Client: The target is the DUF1398 domain-containing protein from Streptococcus iniae: MFTKDAIITAQEAFGGKNFPQLVKAFIQMGVVSNRLSILDGQASYQAKDGQTISLPTVKVEVVADQIDRQAFLKNLKRHQAGDSDFLAFCKDCAQAGVAYWQVDLVGKTCCYFSKDGRQIYEEAIPV

The starting minibinder is: SLSREERIERIVDIAEEDPDAFIKLLRNNKNILVFFLRNSDEIKAEGAKRGVDIAEIYQKALQQ

Backbone model:
Amino acid sequence: MFTKDAIITAQEAFGGKNFPQLVKAFIQMGVVSNRLSILDGQASYQAKDGQTISLPTVKVEVVADQIDRQAFLKNLKRHQAGDSDFLAFCKDCAQAGVAYWQVDLVGKTCCYFSKDGRQIYEEAIPV
Amino acid sequence: SLSREERIERIVDIAEEDPDAFIKLLRNNKNILVFFLRNSDEIKAEGAKRGVDIAEIYQKALQQ
Repeated sequence: MFTKDAIITAQEAFGGKNFPQLVKAFIQMGVVSNRLSILDGQASYQAKDGQTISLPTVKVEVVADQIDRQAFLKNLKRHQAGDSDFLAFCKDCAQAGVAYWQVDLVGKTCCYFSKDGRQIYEEAIPV
Repeated sequence: SLSREERIERIVDIAEEDPDAFIKLLRNNKNILVFFLRNSDEIKAEGAKRGVDIAEIYQKALQQ
């Protein structure tokens, strides 16, 4: 069921610990995409019918104007290996010019964007 | 046994009186954090009535 409570429960159970289970939970409750903006400090979740739920997340003060794709990719790999926590990853993203990313649960991708909306990187997610 | 509205008022009381205690409470108590997230719009609205910027204090909690 697509509710704020279900999203919070899934994040507390699986967030940062078990991304495949988090994705399964989101798909089961009807999430088709989620966007995490460290520029705005908001995590938003969208259902197929257009309903949207937003929750607060880490907000950074500055996202760099200049994109450093190599630094971003190194820091993404470090985070995915468990070698940086979420706050550290957000700060690394900001320094590399990444302002937000969007997970497409239908297309099974995660795309990373600069503050002016340029796509910096795209990867497949596990499902 | 406090009502939901009384719990909102109490959380805002803590944020108003001692923001550092509020931050520690959210960071160290999952049940309170979940309650805060579920009711964040109402808690922010109650804070605004009292001149307390709940969103700003919560960002400090996320940054620690």

Consultant: All structures and binding outcomes here are computed predictions, not measurements.

Client: Would Y58R leave the binder holding the target any differently from the starting sequence?

Consultant: Yes, more weakly, by prediction. In the binder's fourth helix, Y58 rests against target P56. Arginine yields no reliable bound structure, perhaps because a flexible, charged chain covers proline less well than a ring.

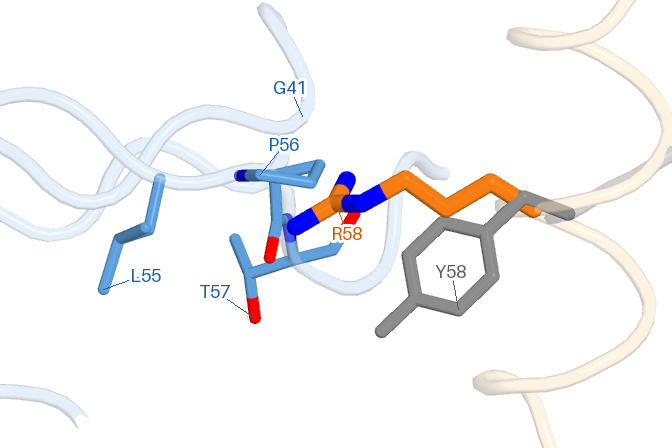
Y58R overlaid on the earlier pose near target P56, with the old side chain gray, the new orange and target residues blue. Each close-up shows one of several predicted models, with close polar atoms joined by dashes; only those that persist from model to model count as bonds in the text.

Client: Can you tell me whether S40D improves affinity?

Consultant: Yes, predicted affinity improves greatly. In the binder's third helix, S40 only grazes target K4, whereas aspartate forms a salt bridge with it, which likely explains the gain. This design becomes the parent sequence.

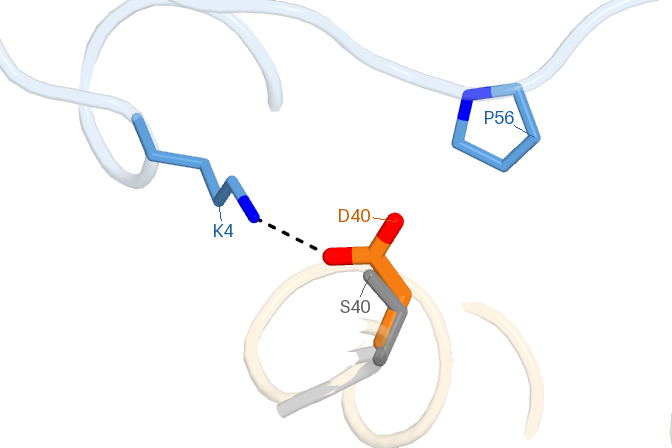
S40D beside target K4 and P56.

Client: Does V34I/R38K/A55I weaken or strengthen binding?

Consultant: It weakens predicted binding. Binder position 34 keeps target I8 but loses E12, while K38 preserves the salt bridge to target D5. The new I55 reaches target P56, and binder Q59 trades a backbone hydrogen bond to target K59 for one to G41. No single replacement can be blamed.

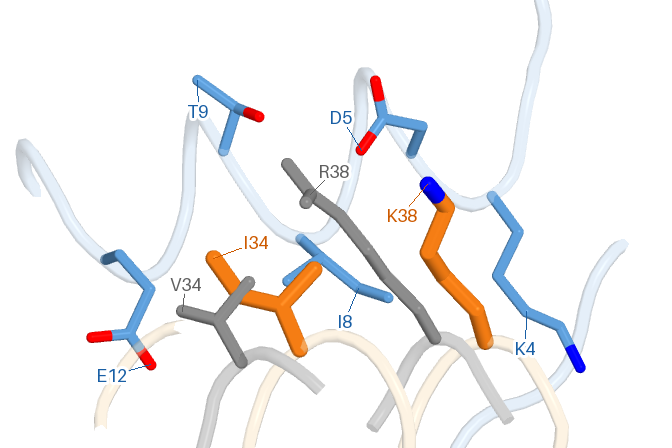
R38K and V34I near target D5, I8 and E12.

Client: Would A55I alone bind any differently from the parent sequence?

Consultant: Yes, more weakly in the model. Alanine has no stable contact, and isoleucine touches target P56, as binder D40 now does. But binder Q59 loses its backbone hydrogen bonds to target T57 and K59, bonding to G41 instead. The added bulk may displace the fourth helix.

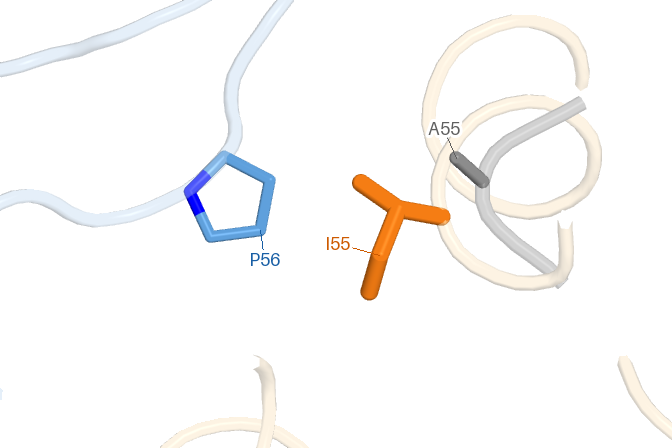
A55I beside target P56.

Client: Does Q63Y improve affinity?

Consultant: No, predicted affinity drops sharply. Q63, near the binder's end, hydrogen-bonds to the backbone of target K59. With tyrosine, this design has no dependable placement, so its contacts cannot explain the loss.

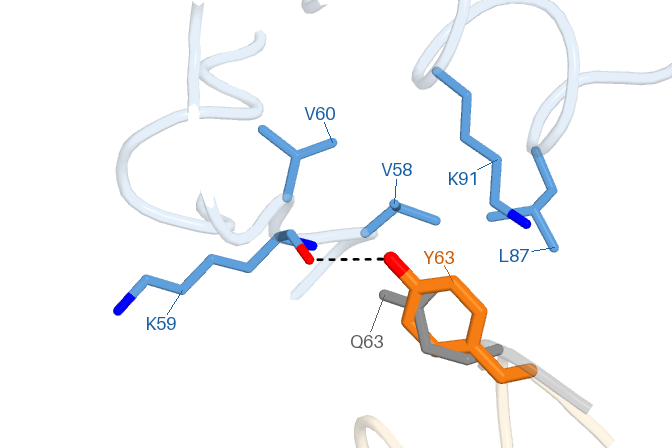
Q63Y near target V58, K59, L87 and K91.

Client: Does R38Q/Y58F/Q59D weaken or strengthen binding?

Consultant: It greatly weakens modelled binding, leaving the complex uncertain. Binder R38 loses the charge that pairs with target D5, Y58 loses its hydroxyl near target P56, and Q59 loses the amide that bonds to the target backbone. Any of these could contribute.

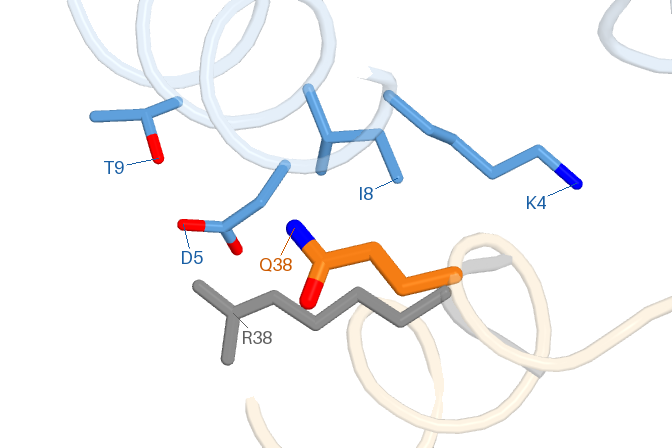
R38Q overlaid on the earlier pose near target D5 and I8.

Client: Would R27K make any difference to binding?

Consultant: No, essentially none is predicted. Neither side chain makes lasting target contact from this spot in the second helix. The parent sequence still carries only S40D.

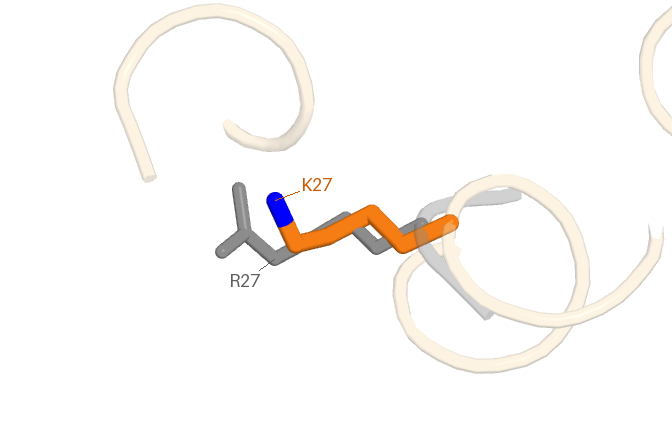
R27K, with no target residue close enough to draw.

Client: Could you say whether V34I/R38K/Q63Y improves affinity?

Consultant: No, computed affinity falls steeply, and no trustworthy arrangement emerges. In the parent sequence these positions touch target I8, E12, D5 and K59. Q63Y alone has a similar effect, so it may suffice to explain this one.

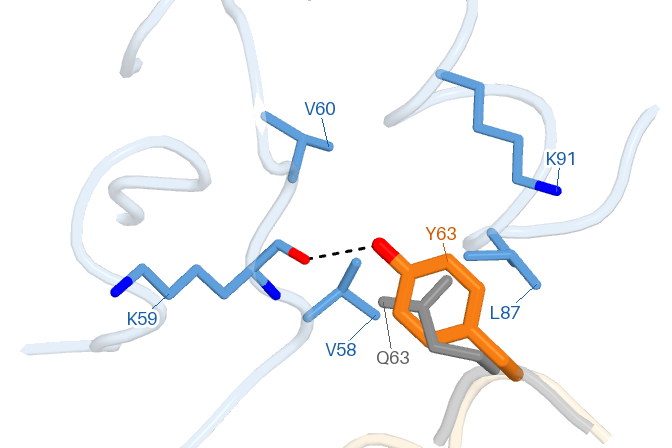
Q63Y beside target V58, K59, L87 and K91.

Client: Does E17R/K30R/Y58F strengthen binding or weaken it?

Consultant: It weakens predicted binding. Binder K30 touches target E12, and arginine adds a salt bridge there. F58 still lies against target P56, and binder position 17 stays out of contact. These contacts do not explain the decline.

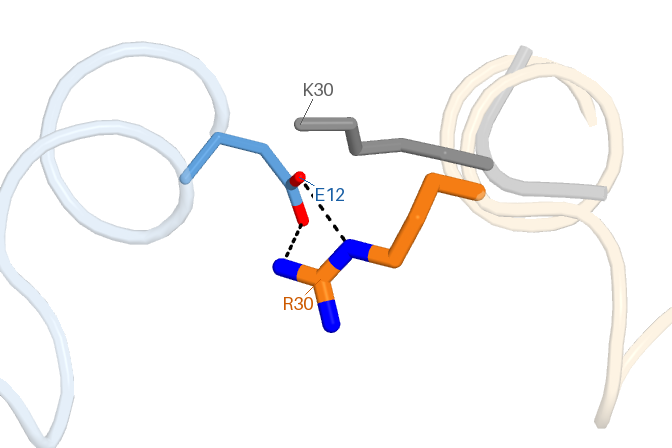
K30R beside target E12.

Client: Would D40W/K44E/Q59K bind differently from the parent sequence?

Consultant: Yes, far more weakly by prediction, with no settled placement. It removes the salt bridge to target K4, reverses a charge that skims target P56, and replaces the glutamine that holds the target backbone. Their effects cannot be separated.

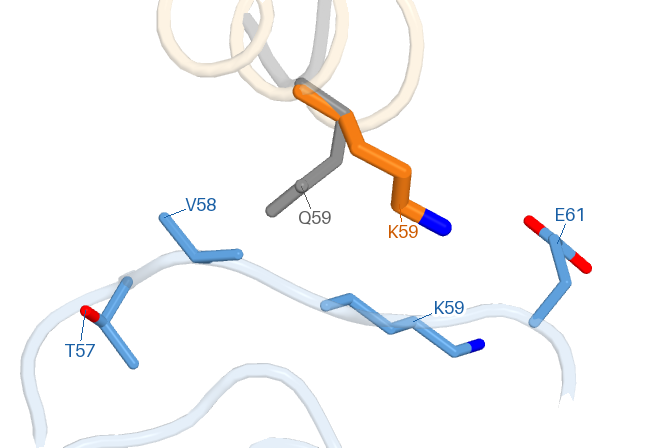
Q59K overlaid on the earlier pose near target T57, V58 and K59.

Client: Does affinity improve with L37E?

Consultant: No, it is predicted to drop heavily. Binder L37 nestles against target I8 and P56. Glutamate gives no convincing complex, probably because burying a charge against these nonpolar residues is costly.

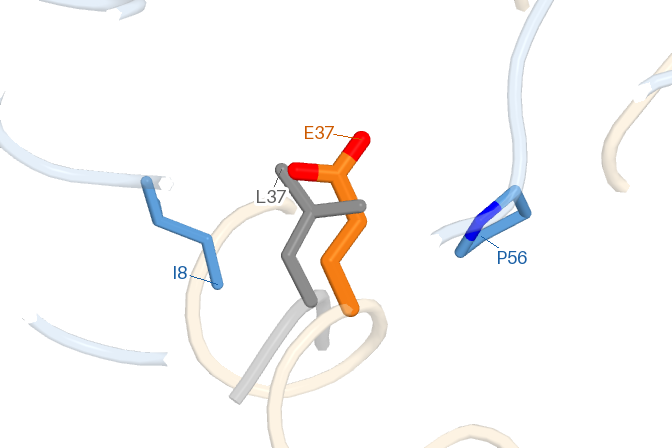
L37E beside target I8 and P56.

Client: Does R27K/L33K/Q63Y weaken or strengthen binding?

Consultant: It greatly strengthens predicted binding, and this design becomes the parent sequence. Binder L33 has no stable contact, but K33 forms a salt bridge with target E12. Y63 keeps the backbone hydrogen bond to target K59 and adds packing against V58, L87 and K91. Binder K27 stays out of contact.

Since Q63Y alone is harmful and R27K alone neutral, the new bridge may steady an arrangement in which tyrosine fits. That is an inference, as no design isolates L33K.

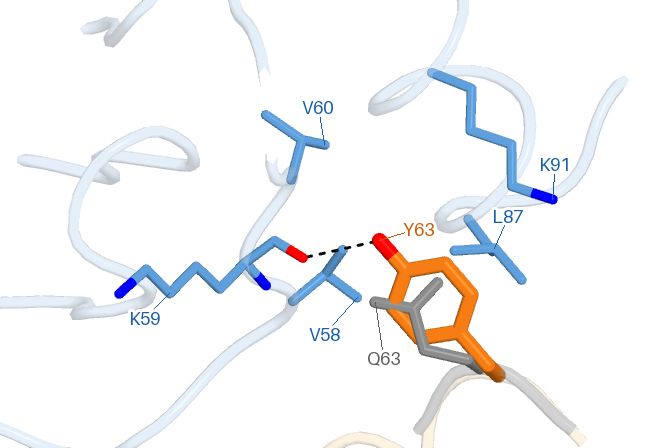
Q63Y among target V58, K59, L87 and K91.

Client: Would Q59D bind any differently from this new parent sequence?

Consultant: Yes, much more weakly in the model, with no reliable bound structure. Binder Q59 hydrogen-bonds to the backbone of target T57 and K59 and leans on V58 and K59. Aspartate is shorter, charged and lacks a side-chain hydrogen-bond donor, so it probably cannot hold that loop.

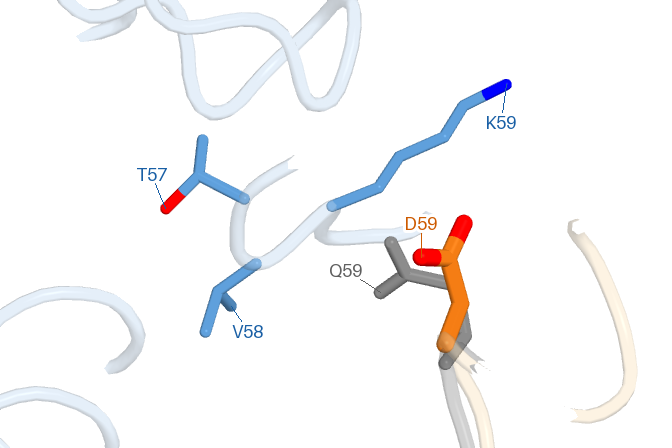
Q59D overlaid on the earlier pose near target T57, V58 and K59.

Client: Can you tell me whether V34F/Q59K/L62V improves affinity?

Consultant: No, expected affinity plunges, and the placement is uncertain. Binder V34 meets target I8, while Q59 and L62 lie along the target loop around T57 and V58. Phenylalanine may crowd, lysine may miss the hydrogen bonds, and valine may fall short, but none is isolated.

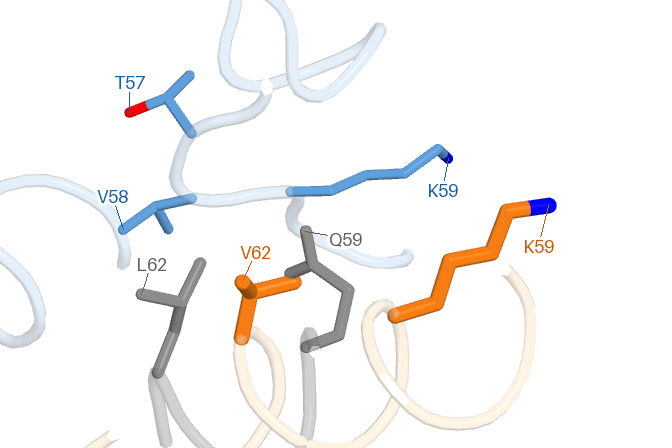
L62V and Q59K near target T57, V58 and K59.

Client: Does A48K/Y58F/Y63Q weaken or strengthen binding?

Consultant: It greatly weakens computed binding. Binder position 48 stays out of contact, and F58 retains target P56. Q63 keeps the backbone hydrogen bond but gives up the packing against target V58, L87 and K91. That is a plausible cause, though the other replacements may contribute.

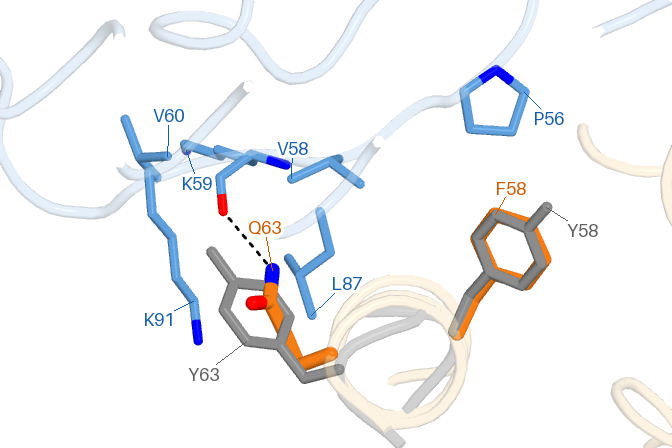
Y63Q and Y58F near target P56, V58, L87 and K91.

Client: Would K30A change how the binder holds the target?

Consultant: Yes, predicted binding is far weaker, with no dependable complex. Binder K30 only brushes target E12, too little to explain this. Its positive charge may help at a distance.

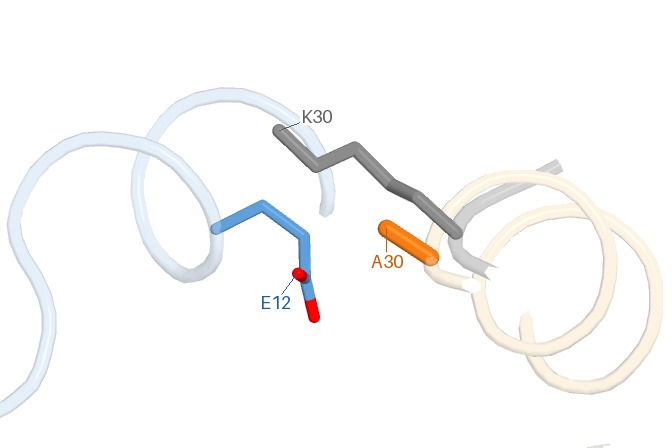
K30A beside target E12.

Client: Which design comes out best overall?

Consultant: R27K/L33K/S40D/Q63Y, which has a confidently modelled interface and is predicted to bind far better than the start: SLSREERIERIVDIAEEDPDAFIKLLKNNKNIKVFFLRNDDEIKAEGAKRGVDIAEIYQKALYQ

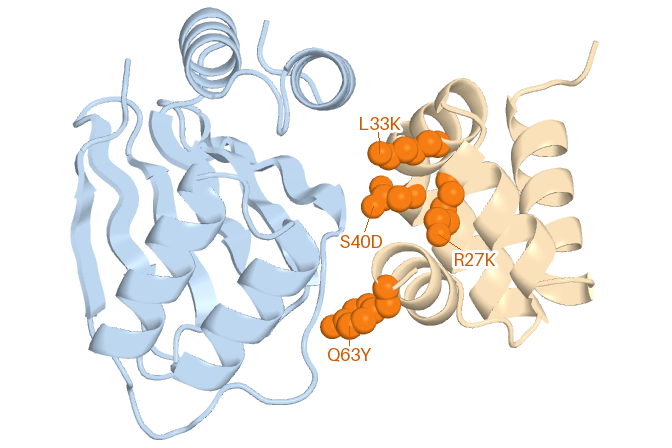
The final complex, with the target pale blue, the binder pale orange and side chains that differ from the start as orange spheres.

Client: What does this target want from a binder?

Consultant: Along the binder's third helix, the predictions favor a nonpolar center, with V34 against target I8 and L37 against I8 and P56. Complementary charges surround it: binder K33, R38 and D40 pair with target E12, D5 and K4, respectively. Lysine is also favored over alanine at binder position 30.

Along the fourth helix, they favor Y58 against target P56, Q59 hydrogen-bonding to the target loop's backbone, and L62 against target T57 and V58. Binder Y63 extends the packing to target L87 and K91, but is favored only in the design that also brings K27 and K33.

They argue against glutamate at binder position 37, isoleucine's bulk at 55, arginine at 58 and aspartate at 59, and against gaining a contact at the expense of the hydrogen bonds to that loop.